User: How does a small protein grip a surface where a few greasy side chains lie among charged and polar ones that water already satisfies? The target is a hemagglutinin from Lactiplantibacillus plantarum, possibly a single domain of it, and the binder is a 94-residue miniprotein.

Target sequence: MWDDVKPTQPDNPKSKIPKSFELDVNGEKIWVNPNATKHMVEYSRRKVIPEGEITESQKITEQQLLTSLRAAVKEAMSRGYTYEVPIRIDNWELIFSSPRRVGQLPVLIHARYIP

Starting binder: NPNERPVRVRAELFDKNDEVLANLFSGSAPIPKKDLYSAFSSVTVSGDKITAEYAGKEFDFIIDDPEDVKNLASVEAIAIAEKGEKLSKEELKL

Here is the predicted structure of the unmutated complex.
């Protein structure tokens, strides 16, 4: 899993999930932006008080989220997605947007885990 | 009504370094076909609330993270038709 994640900003506060990263799905890459990663951290820290340090349970959840996200993105790529249109895959709600500039990657602007 | 299409607005929030803070999504509102490519008439921020007026309709957003309210430097509002077509955009610098 971590071999497919290339951080592009430092970690979110009290988390091991980078604020943004490139996600590689079998050579096809997307940029996961800070809005998407914030929602992942909100989920992983849902049982931790705001002042609390990262817990071992949170670390496990974050690894599971990243693994699950990659699988959901792989499926979205397989089905075909439309920019700006929500797609639901398993427990994930995903929204992709076009690259911010020519030559850049498509952006995952929203990634909410809703079990 | 066959003369209207559902439209929603996405607000993208940026800090002073042009880094993304958040993406906020409004509910949908029906917009007459003749008005689909209208310019925004306003985008405003008051405290934790963003209001965008587009094609005679008001779209509201709540910034749910206090750090985003503190760090907010600009908002880009983007009007989007139901099937993902971008109709219009407007930037507010604070």
């Amino acid at each position: 899993m971590w071999d497919d994640v290339k951080p592009t900003q430092p970690d979110n506060p009290k988390s091991k999930i980078p604020k943004s990263f490139e996600l590689d799905v079998n050579g096809e890459k997307i940029w996961v932006n800070p809005n998407a990663t914030k929602h992942m951290v909100e989920y992983s820290r849902r049982k931790v008080i705001p002042e609390g340090e990262i817990t071992e349970s949170q670390k496990i959840t974050e690894q599971q989220l990243l693994t699950s996200l990659r699988a959901a993105v792989k499926e979205a790529m397989s089905r075909g997605y439309t920019y700006e249109v929500p797609i639901r895959i398993d427990n994930w709600e995903l929204i992709f947007s076009s690259p911010r500039r020519v030559g850049q990657l498509p952006v995952l602007i929203h990634a909410r885990y809703i079990p | 009504n066959p003369n209207e299409r559902p439209v929603r607005v996405r607000a993208e929030l940026f800090d002073k370094n042009d880094e993304v803070l958040a993406n906020l999504f409004s509910g949908s509102a029906p917009i007459p076909k003749k008005d689909l490519y209208s310019a925004f008439s306003s985008v405003t921020v008051s405290g934790d609330k963003i209001t965008a007026e587009y094609a005679g309709k008001e779209f509201d957003f709540i910034i749910d993270d206090p750090e985003d309210v503190k760090n907010l430097a600009s908002v880009e509002a983007i009007a989007i038709a139901e099937k993902g077509e971008k109709l219009s955009k407007e930037e507010l610098k604070l």

Advisor: It has to cover nonpolar surface while offering partners to the polar groups it buries. The structures and binding effects discussed here are all computed, not measured. Each trial mutates the best design so far, called the parent.

User: The first trial makes p.Glu19Asn and p.Asn23Thr in the binder. Glu19, in a loop, grazes target Gln9. Asn23, on strand 2, rests against target Asn35 and makes a backbone hydrogen bond to it.

Advisor: The variant is a much poorer predicted binder. Asn19 still grazes Gln9, and Thr23 adds a hydrogen bond to target Asn33 and packing against target Ile109. However, binder Leu21 loses its backbone bond to target Lys38, and binder Phe25 leaves target His110. The local gain may come at the expense of the wider fit.

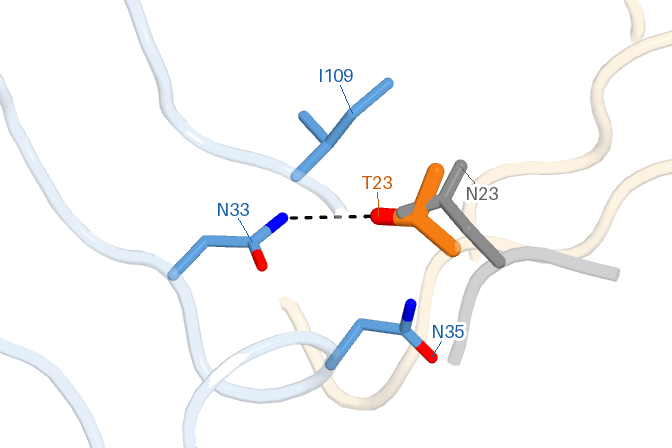
p.Asn23Thr near target Asn33, Asn35 and Ile109, with the old side chain gray, the new one orange and target residues blue. Here and below, any dashes link polar atoms that lie close in one sampled model; the text follows the consensus of the predictions, so the two can differ.

User: What about p.Arg8Glu with p.Gly84Ile? Arg8, on strand 1, brushes target Pro86, and the loop residue Gly84 lightly meets target Tyr83, Glu84 and Val85.

Advisor: This pair is far inferior by the score, and no reliable binding arrangement emerges. A branched side chain may not fit where glycine sits, though the charge reversal could also be responsible.

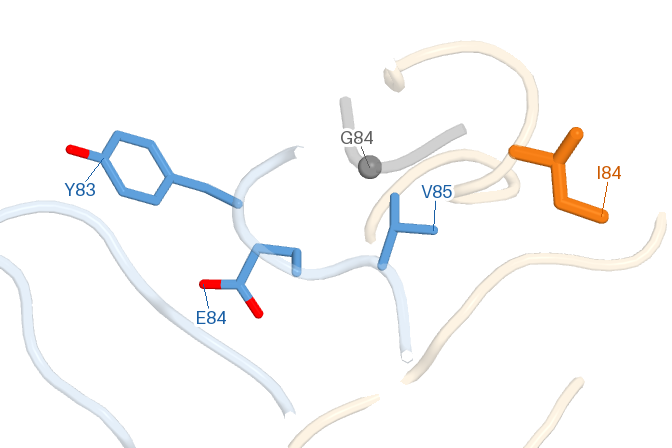
p.Gly84Ile laid onto the parent's pose, beside target Tyr83, Glu84 and Val85.

User: Next come p.Phe14Leu and p.Asn23Asp. Phe14, on strand 1, skims target Arg100, while Asn23 lies against target Asn35.

Advisor: The result is a better predicted binder and becomes the parent. Leu14 still only skims Arg100. Asp23 keeps the Asn35 contacts, hydrogen-bonds to target Asn33 and packs against target Ile109. A carboxylate suits an amide partner, but Thr23 makes the same contacts, so these alone cannot explain the gain. Leu14 may contribute.

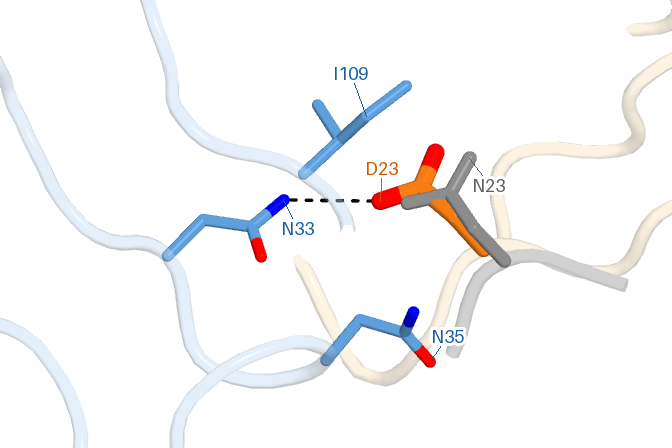
p.Asn23Asp with target Asn33, Asn35 and Ile109.

User: And p.Glu12Tyr with p.Lys83Trp? Glu12, on strand 1, forms a salt bridge with target Arg100. Lys83, in a loop, just reaches target Thr82 and Val85.

Advisor: By the score this is greatly inferior, with no dependable placement on the target. Tyrosine cannot replace the charge pairing, and tryptophan may crowd the loop, so either could matter.

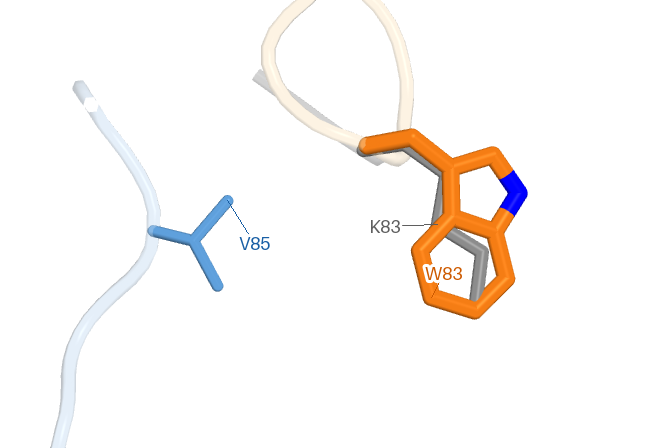
p.Lys83Trp laid onto the parent's pose, near target Val85.

User: Suppose the mutations are p.Glu19Thr and p.Lys83Gln. In this parent, Glu19 hydrogen-bonds to target Gln9, and Lys83 has those same faint contacts.

Advisor: That gives a far poorer predicted binder. Gln83 packs against target Thr82 and bonds backbone to backbone with target Tyr83, but Thr19 holds no lasting contact. Binder Val20 also leaves target Pro34, and Phe25 leaves target His110. Tightening one edge may loosen the other.

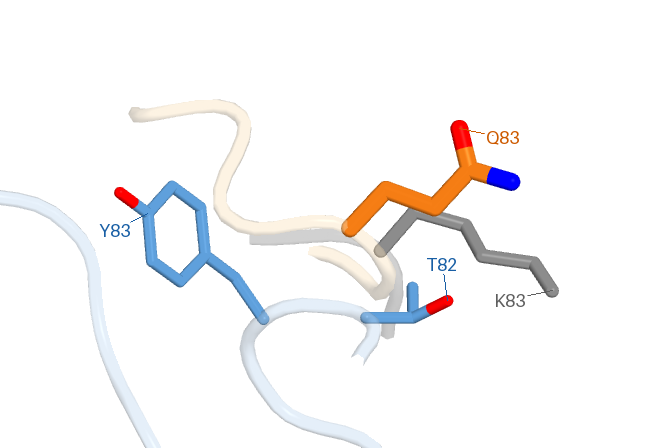
p.Lys83Gln with target Thr82 and Tyr83, the old binder laid onto the new pose.

User: How do p.Glu19Asn and p.Asp23Asn fare? Glu19 bonds to target Gln9, and Asp23 engages target Asn33, Asn35 and Ile109.

Advisor: They leave the design about level by the score, and the parent stays. Asn19 merely grazes Gln9, and Asn23 retains only Asn35. Target Arg100 trades its salt bridge with binder Glu12 for one with binder Asp18, plus a backbone bond, which may compensate. Neither Glu19 nor Asp23 seems indispensable, and tolerance of Asn19 here casts suspicion on Thr23 in the first trial.

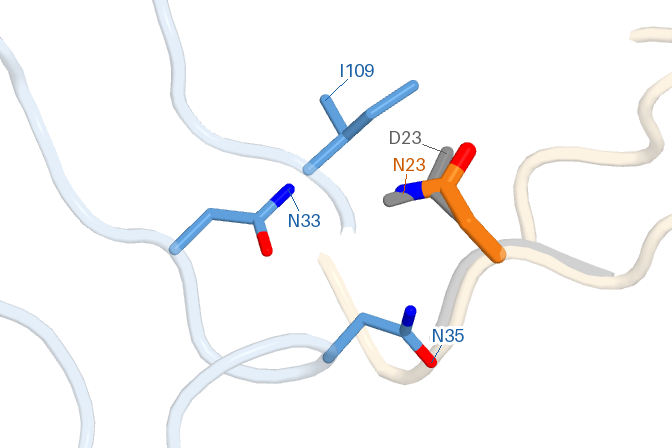
p.Asp23Asn beside target Asn33, Asn35 and Ile109.

User: Now take p.Phe25Lys and p.Ile80Thr. Phe25, on strand 2, lies against target Ile95, Ile109 and His110. Ile80, on strand 7, rests on target Glu84.

Advisor: The design is a much poorer predicted binder and has no trustworthy docked position. Both mutations remove nonpolar surface. Placing a charge against the target's isoleucines is probably costly, although its effect cannot be separated from that of Thr80.

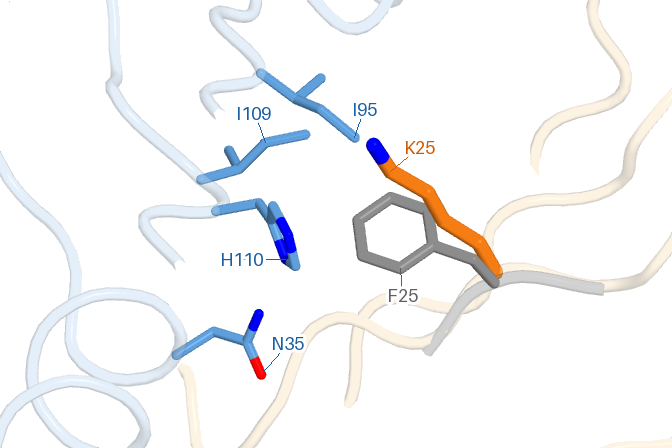
p.Phe25Lys laid onto the parent's pose, facing target Asn35, Ile95, Ile109 and His110.

User: What happens with p.Pro6Lys and p.Lys83Asn? Pro6, on strand 1, has no persistent target contact, and Lys83 brushes target Thr82 and Val85.

Advisor: This variant is superior by the score, so both mutations pass into the new parent. Lys6 makes no stable contact, and Asn83 brushes the same residues as before. The contacts do not explain the gain. An effect on the binder's own strand or loop is conceivable.

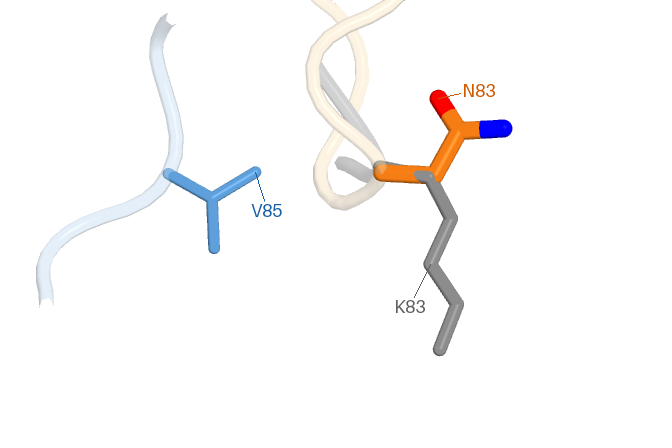
p.Lys83Asn near target Val85.

User: Consider p.Asp68Asn with p.Glu82Asp. Asp68, in helix 1, forms a salt bridge with target Lys38, while the loop residue Glu82 skims target Val85.

Advisor: Together they make a far poorer predicted binder. Asp82 still skims Val85, but Asn68 loses hold of the target, and binder Asp64 pairs with Lys38 instead. That hints that the placement of the negative charge matters, though shortening residue 82 may also hurt.

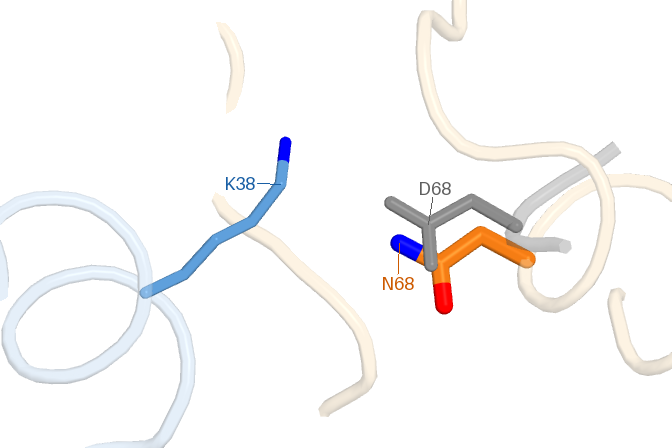
p.Asp68Asn and target Lys38.

User: Then there are p.Arg10His and p.Asp23Leu. Arg10, on strand 1, forms a salt bridge with target Glu84, hydrogen-bonds to target Ser97 and lies against target Ile109. Asp23 meets target Asn33, Asn35 and Ile109.

Advisor: The combination is markedly inferior by the score, without a credible pose. Histidine lacks arginine's reach and is mostly uncharged, while leucine offers no polar side chain to the target's asparagines. Either mismatch could account for it.

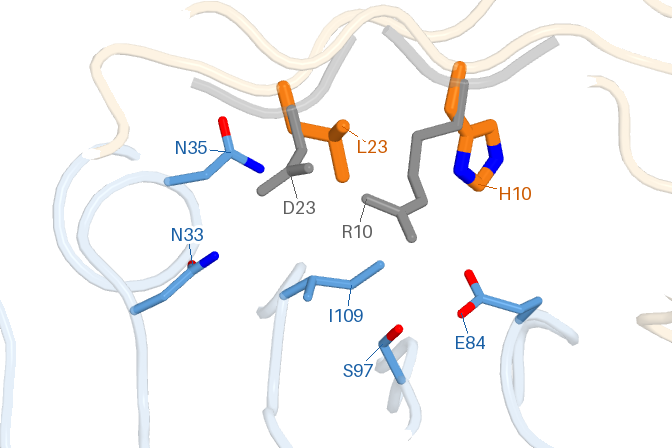
p.Asp23Leu and p.Arg10His among target Asn33, Asn35, Glu84, Ser97 and Ile109.

User: What of p.Glu19Lys and p.Gly84Arg? Glu19 bonds to target Gln9, and Gly84 sits lightly against target Tyr83, Glu84 and Val85.

Advisor: They yield a much poorer predicted binder whose position is uncertain. Arginine might seem suited to target Glu84, but, as with isoleucine, there may be no room for it. Lys19 also brings a positive charge to a loop near target arginines.

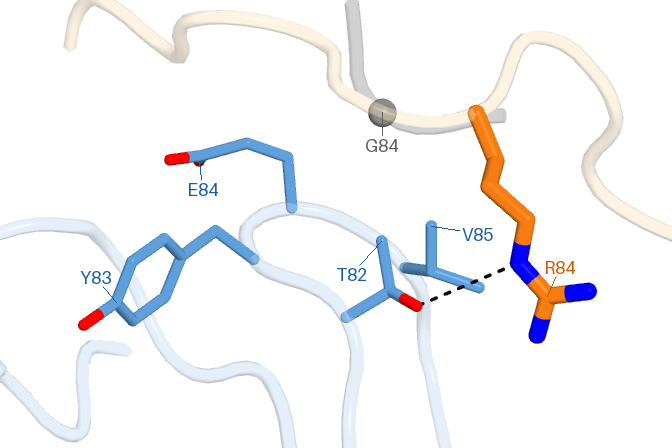
p.Gly84Arg with target Thr82, Tyr83, Glu84 and Val85.

User: How about two acids turned into amides, p.Glu19Gln and p.Asp65Asn? Glu19 bonds to target Gln9, and Asp65, in a loop, pairs with target Lys38.

Advisor: By the score, the variant is far inferior. Gln19 only grazes Gln9, and Asn65 has no lasting partner. Since an amide at 19 is tolerated in an earlier trial, the lost charge at 65 is a reasonable suspect, though it is not isolated.

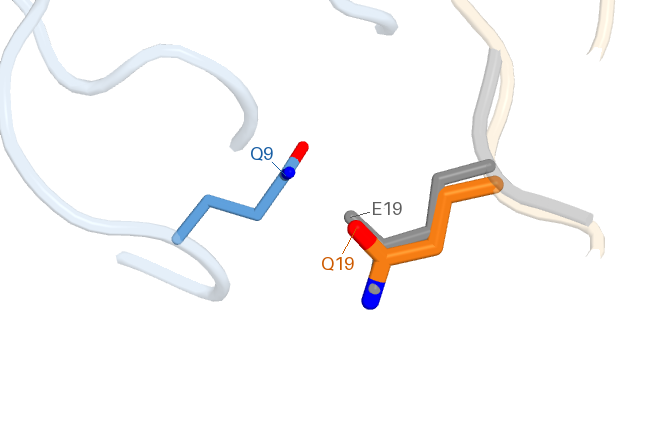
p.Glu19Gln beside target Gln9.

User: Another trial combines p.Asp65Leu and p.Lys86Ser. Asp65 pairs with target Lys38. The loop residue Lys86 lies along target Glu84, forms a salt bridge with it and hydrogen-bonds to target Ser98.

Advisor: This is a poorer predicted binder. Neither new residue keeps a steady contact, and binder Arg10 loses its bond to target Ser97. Lost charge pairing is the likely cost. Yet the drop is smaller than in the previous trial, so removing the charge at 65 may not fully explain that one.

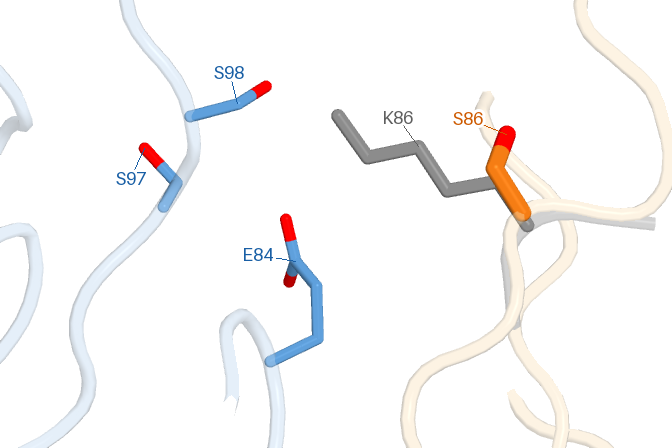
p.Lys86Ser near target Glu84, Ser97 and Ser98.

User: And p.Glu12Ser with p.Ala22Asp? Glu12 pairs with target Arg100, while Ala22, on strand 2, just reaches target Asn35.

Advisor: The pair proves greatly inferior by the score. Ser12 only skims Arg100, which now meets binder Leu14 and Glu76, and binder Asp64 pairs with target Lys38. Asp22 bonds to the backbone of Asn35, but binder Asp23 loses Asn35 and Val20 loses target Pro34. The new bond may pull strand 2 out of place.

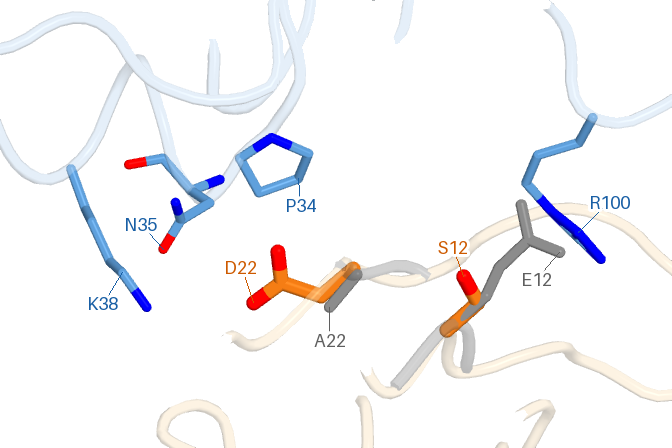
p.Ala22Asp and p.Glu12Ser with target Pro34, Asn35, Lys38 and Arg100, the old binder laid onto the new pose.

User: What follows from p.Val20Leu and p.Glu82Trp? Val20, in a loop, sits against target Pro34, and Glu82 skims target Val85.

Advisor: A far poorer predicted binder results, with no convincing arrangement of the complex. Both side chains grow, so crowding is plausible at either end of the interface.

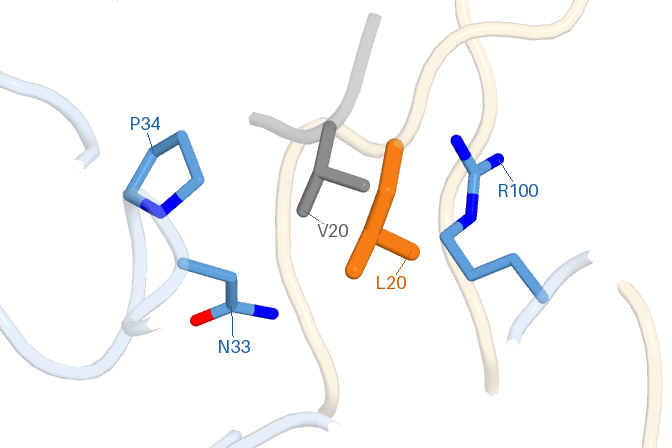
p.Val20Leu laid onto the parent's pose, near target Asn33, Pro34 and Arg100.

User: Take p.Asp18Ser and p.Val20Pro, which share a loop. Asp18 forms a salt bridge with target Arg101, and Val20 covers target Pro34.

Advisor: This design is much inferior by the score. Ser18 makes a backbone bond to target Arg100, Pro20 packs against target Trp31 and Arg100, and binder Leu21 gains a backbone bond to target Lys38. Proline may reshape the loop, with the new contacts apparently failing to replace the old.

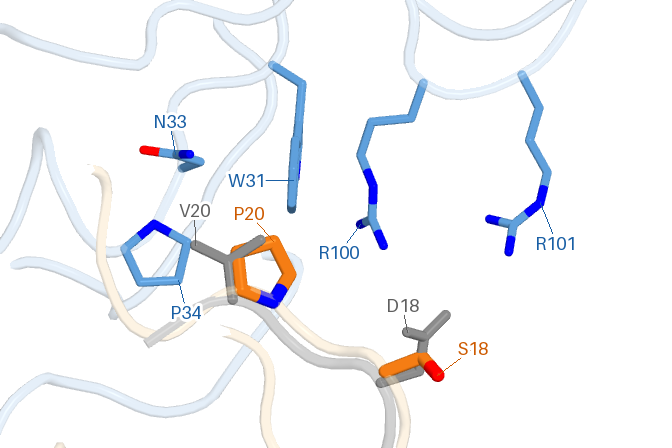
p.Val20Pro and p.Asp18Ser among target Trp31, Asn33, Pro34, Arg100 and Arg101.

User: What about p.Lys16Glu and p.Pro30Glu? Neither Lys16, in a loop, nor Pro30, on strand 3, has a stable target contact.

Advisor: The variant is an essentially equal predicted binder, and the parent is retained. Both glutamates stay clear of the target. Binder Asp18 loses its salt bridge with target Arg101, suggesting that this pairing is dispensable and that Pro20 is the likelier problem in the previous trial.

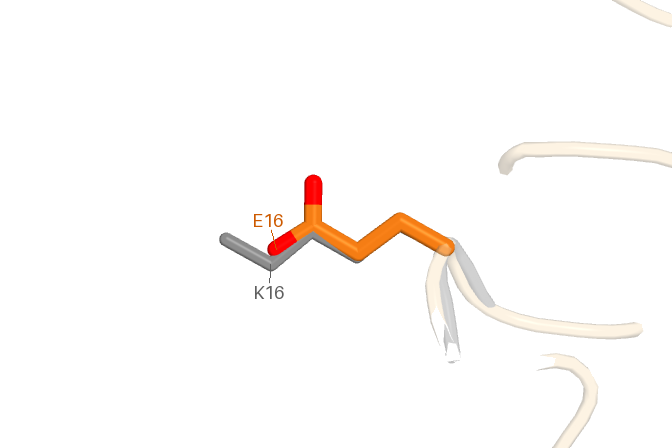
p.Lys16Glu, with no target residue close enough to be drawn.

User: How do p.Arg10Pro and p.Asp23Glu turn out? Arg10 engages target Glu84, Ser97 and Ile109, and Asp23 engages target Asn33, Asn35 and Ile109.

Advisor: They produce a much poorer predicted binder that lacks a reliable pose. Proline removes arginine's charge and a backbone hydrogen-bond donor from strand 1. Glutamate keeps the charge at 23 but may be too long.

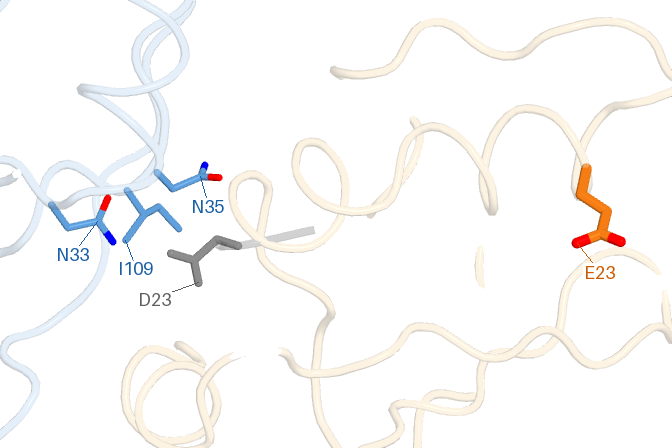
p.Asp23Glu laid onto the parent's pose, with target Asn33, Asn35 and Ile109.

User: Which design is best overall, and what does this target want?

Advisor: The best carries p.Pro6Lys, p.Phe14Leu, p.Asn23Asp and p.Lys83Asn. It is a far better predicted binder than the start, with a confidently modelled interface.

Final binder: NPNERKVRVRAELLDKNDEVLADLFSGSAPIPKKDLYSAFSSVTVSGDKITAEYAGKEFDFIIDDPEDVKNLASVEAIAIAENGEKLSKEELKL

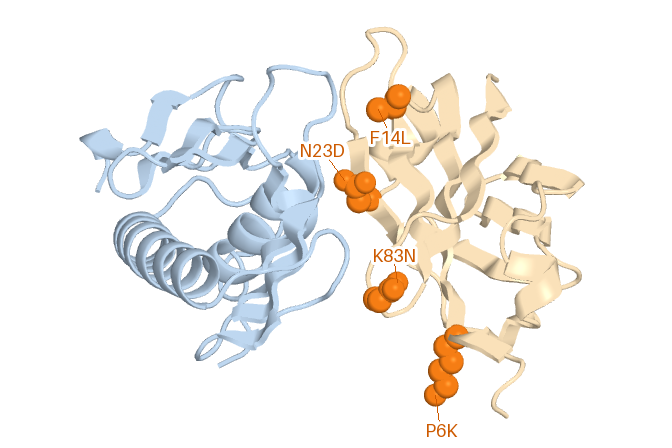
The final complex, with the target pale blue, the binder pale orange and side chains that differ from the start as orange spheres.

Because the mutations come in pairs, the advice for each position is an inference. The predictions favor nonpolar cover from binder Phe25 over target Ile95 and Ile109, Val20 on target Pro34, and Ile80 against target Glu84. They favor long, positive side chains at binder positions 10 and 86 to meet Glu84, and acids at 65 and 68 for target Lys38. An acid near target Arg100 also seems useful, supplied here by Glu12.

At binder position 23, they favor a short, polar Asp or Asn against target Asn35. Binder Asp18 and Glu19 add polar contacts that appear less essential. The predictions disfavor bulk in the binder's loop at 82 to 84, proline at 10 or 20, a charge at 25, and new contacts that displace the existing fit along strand 2.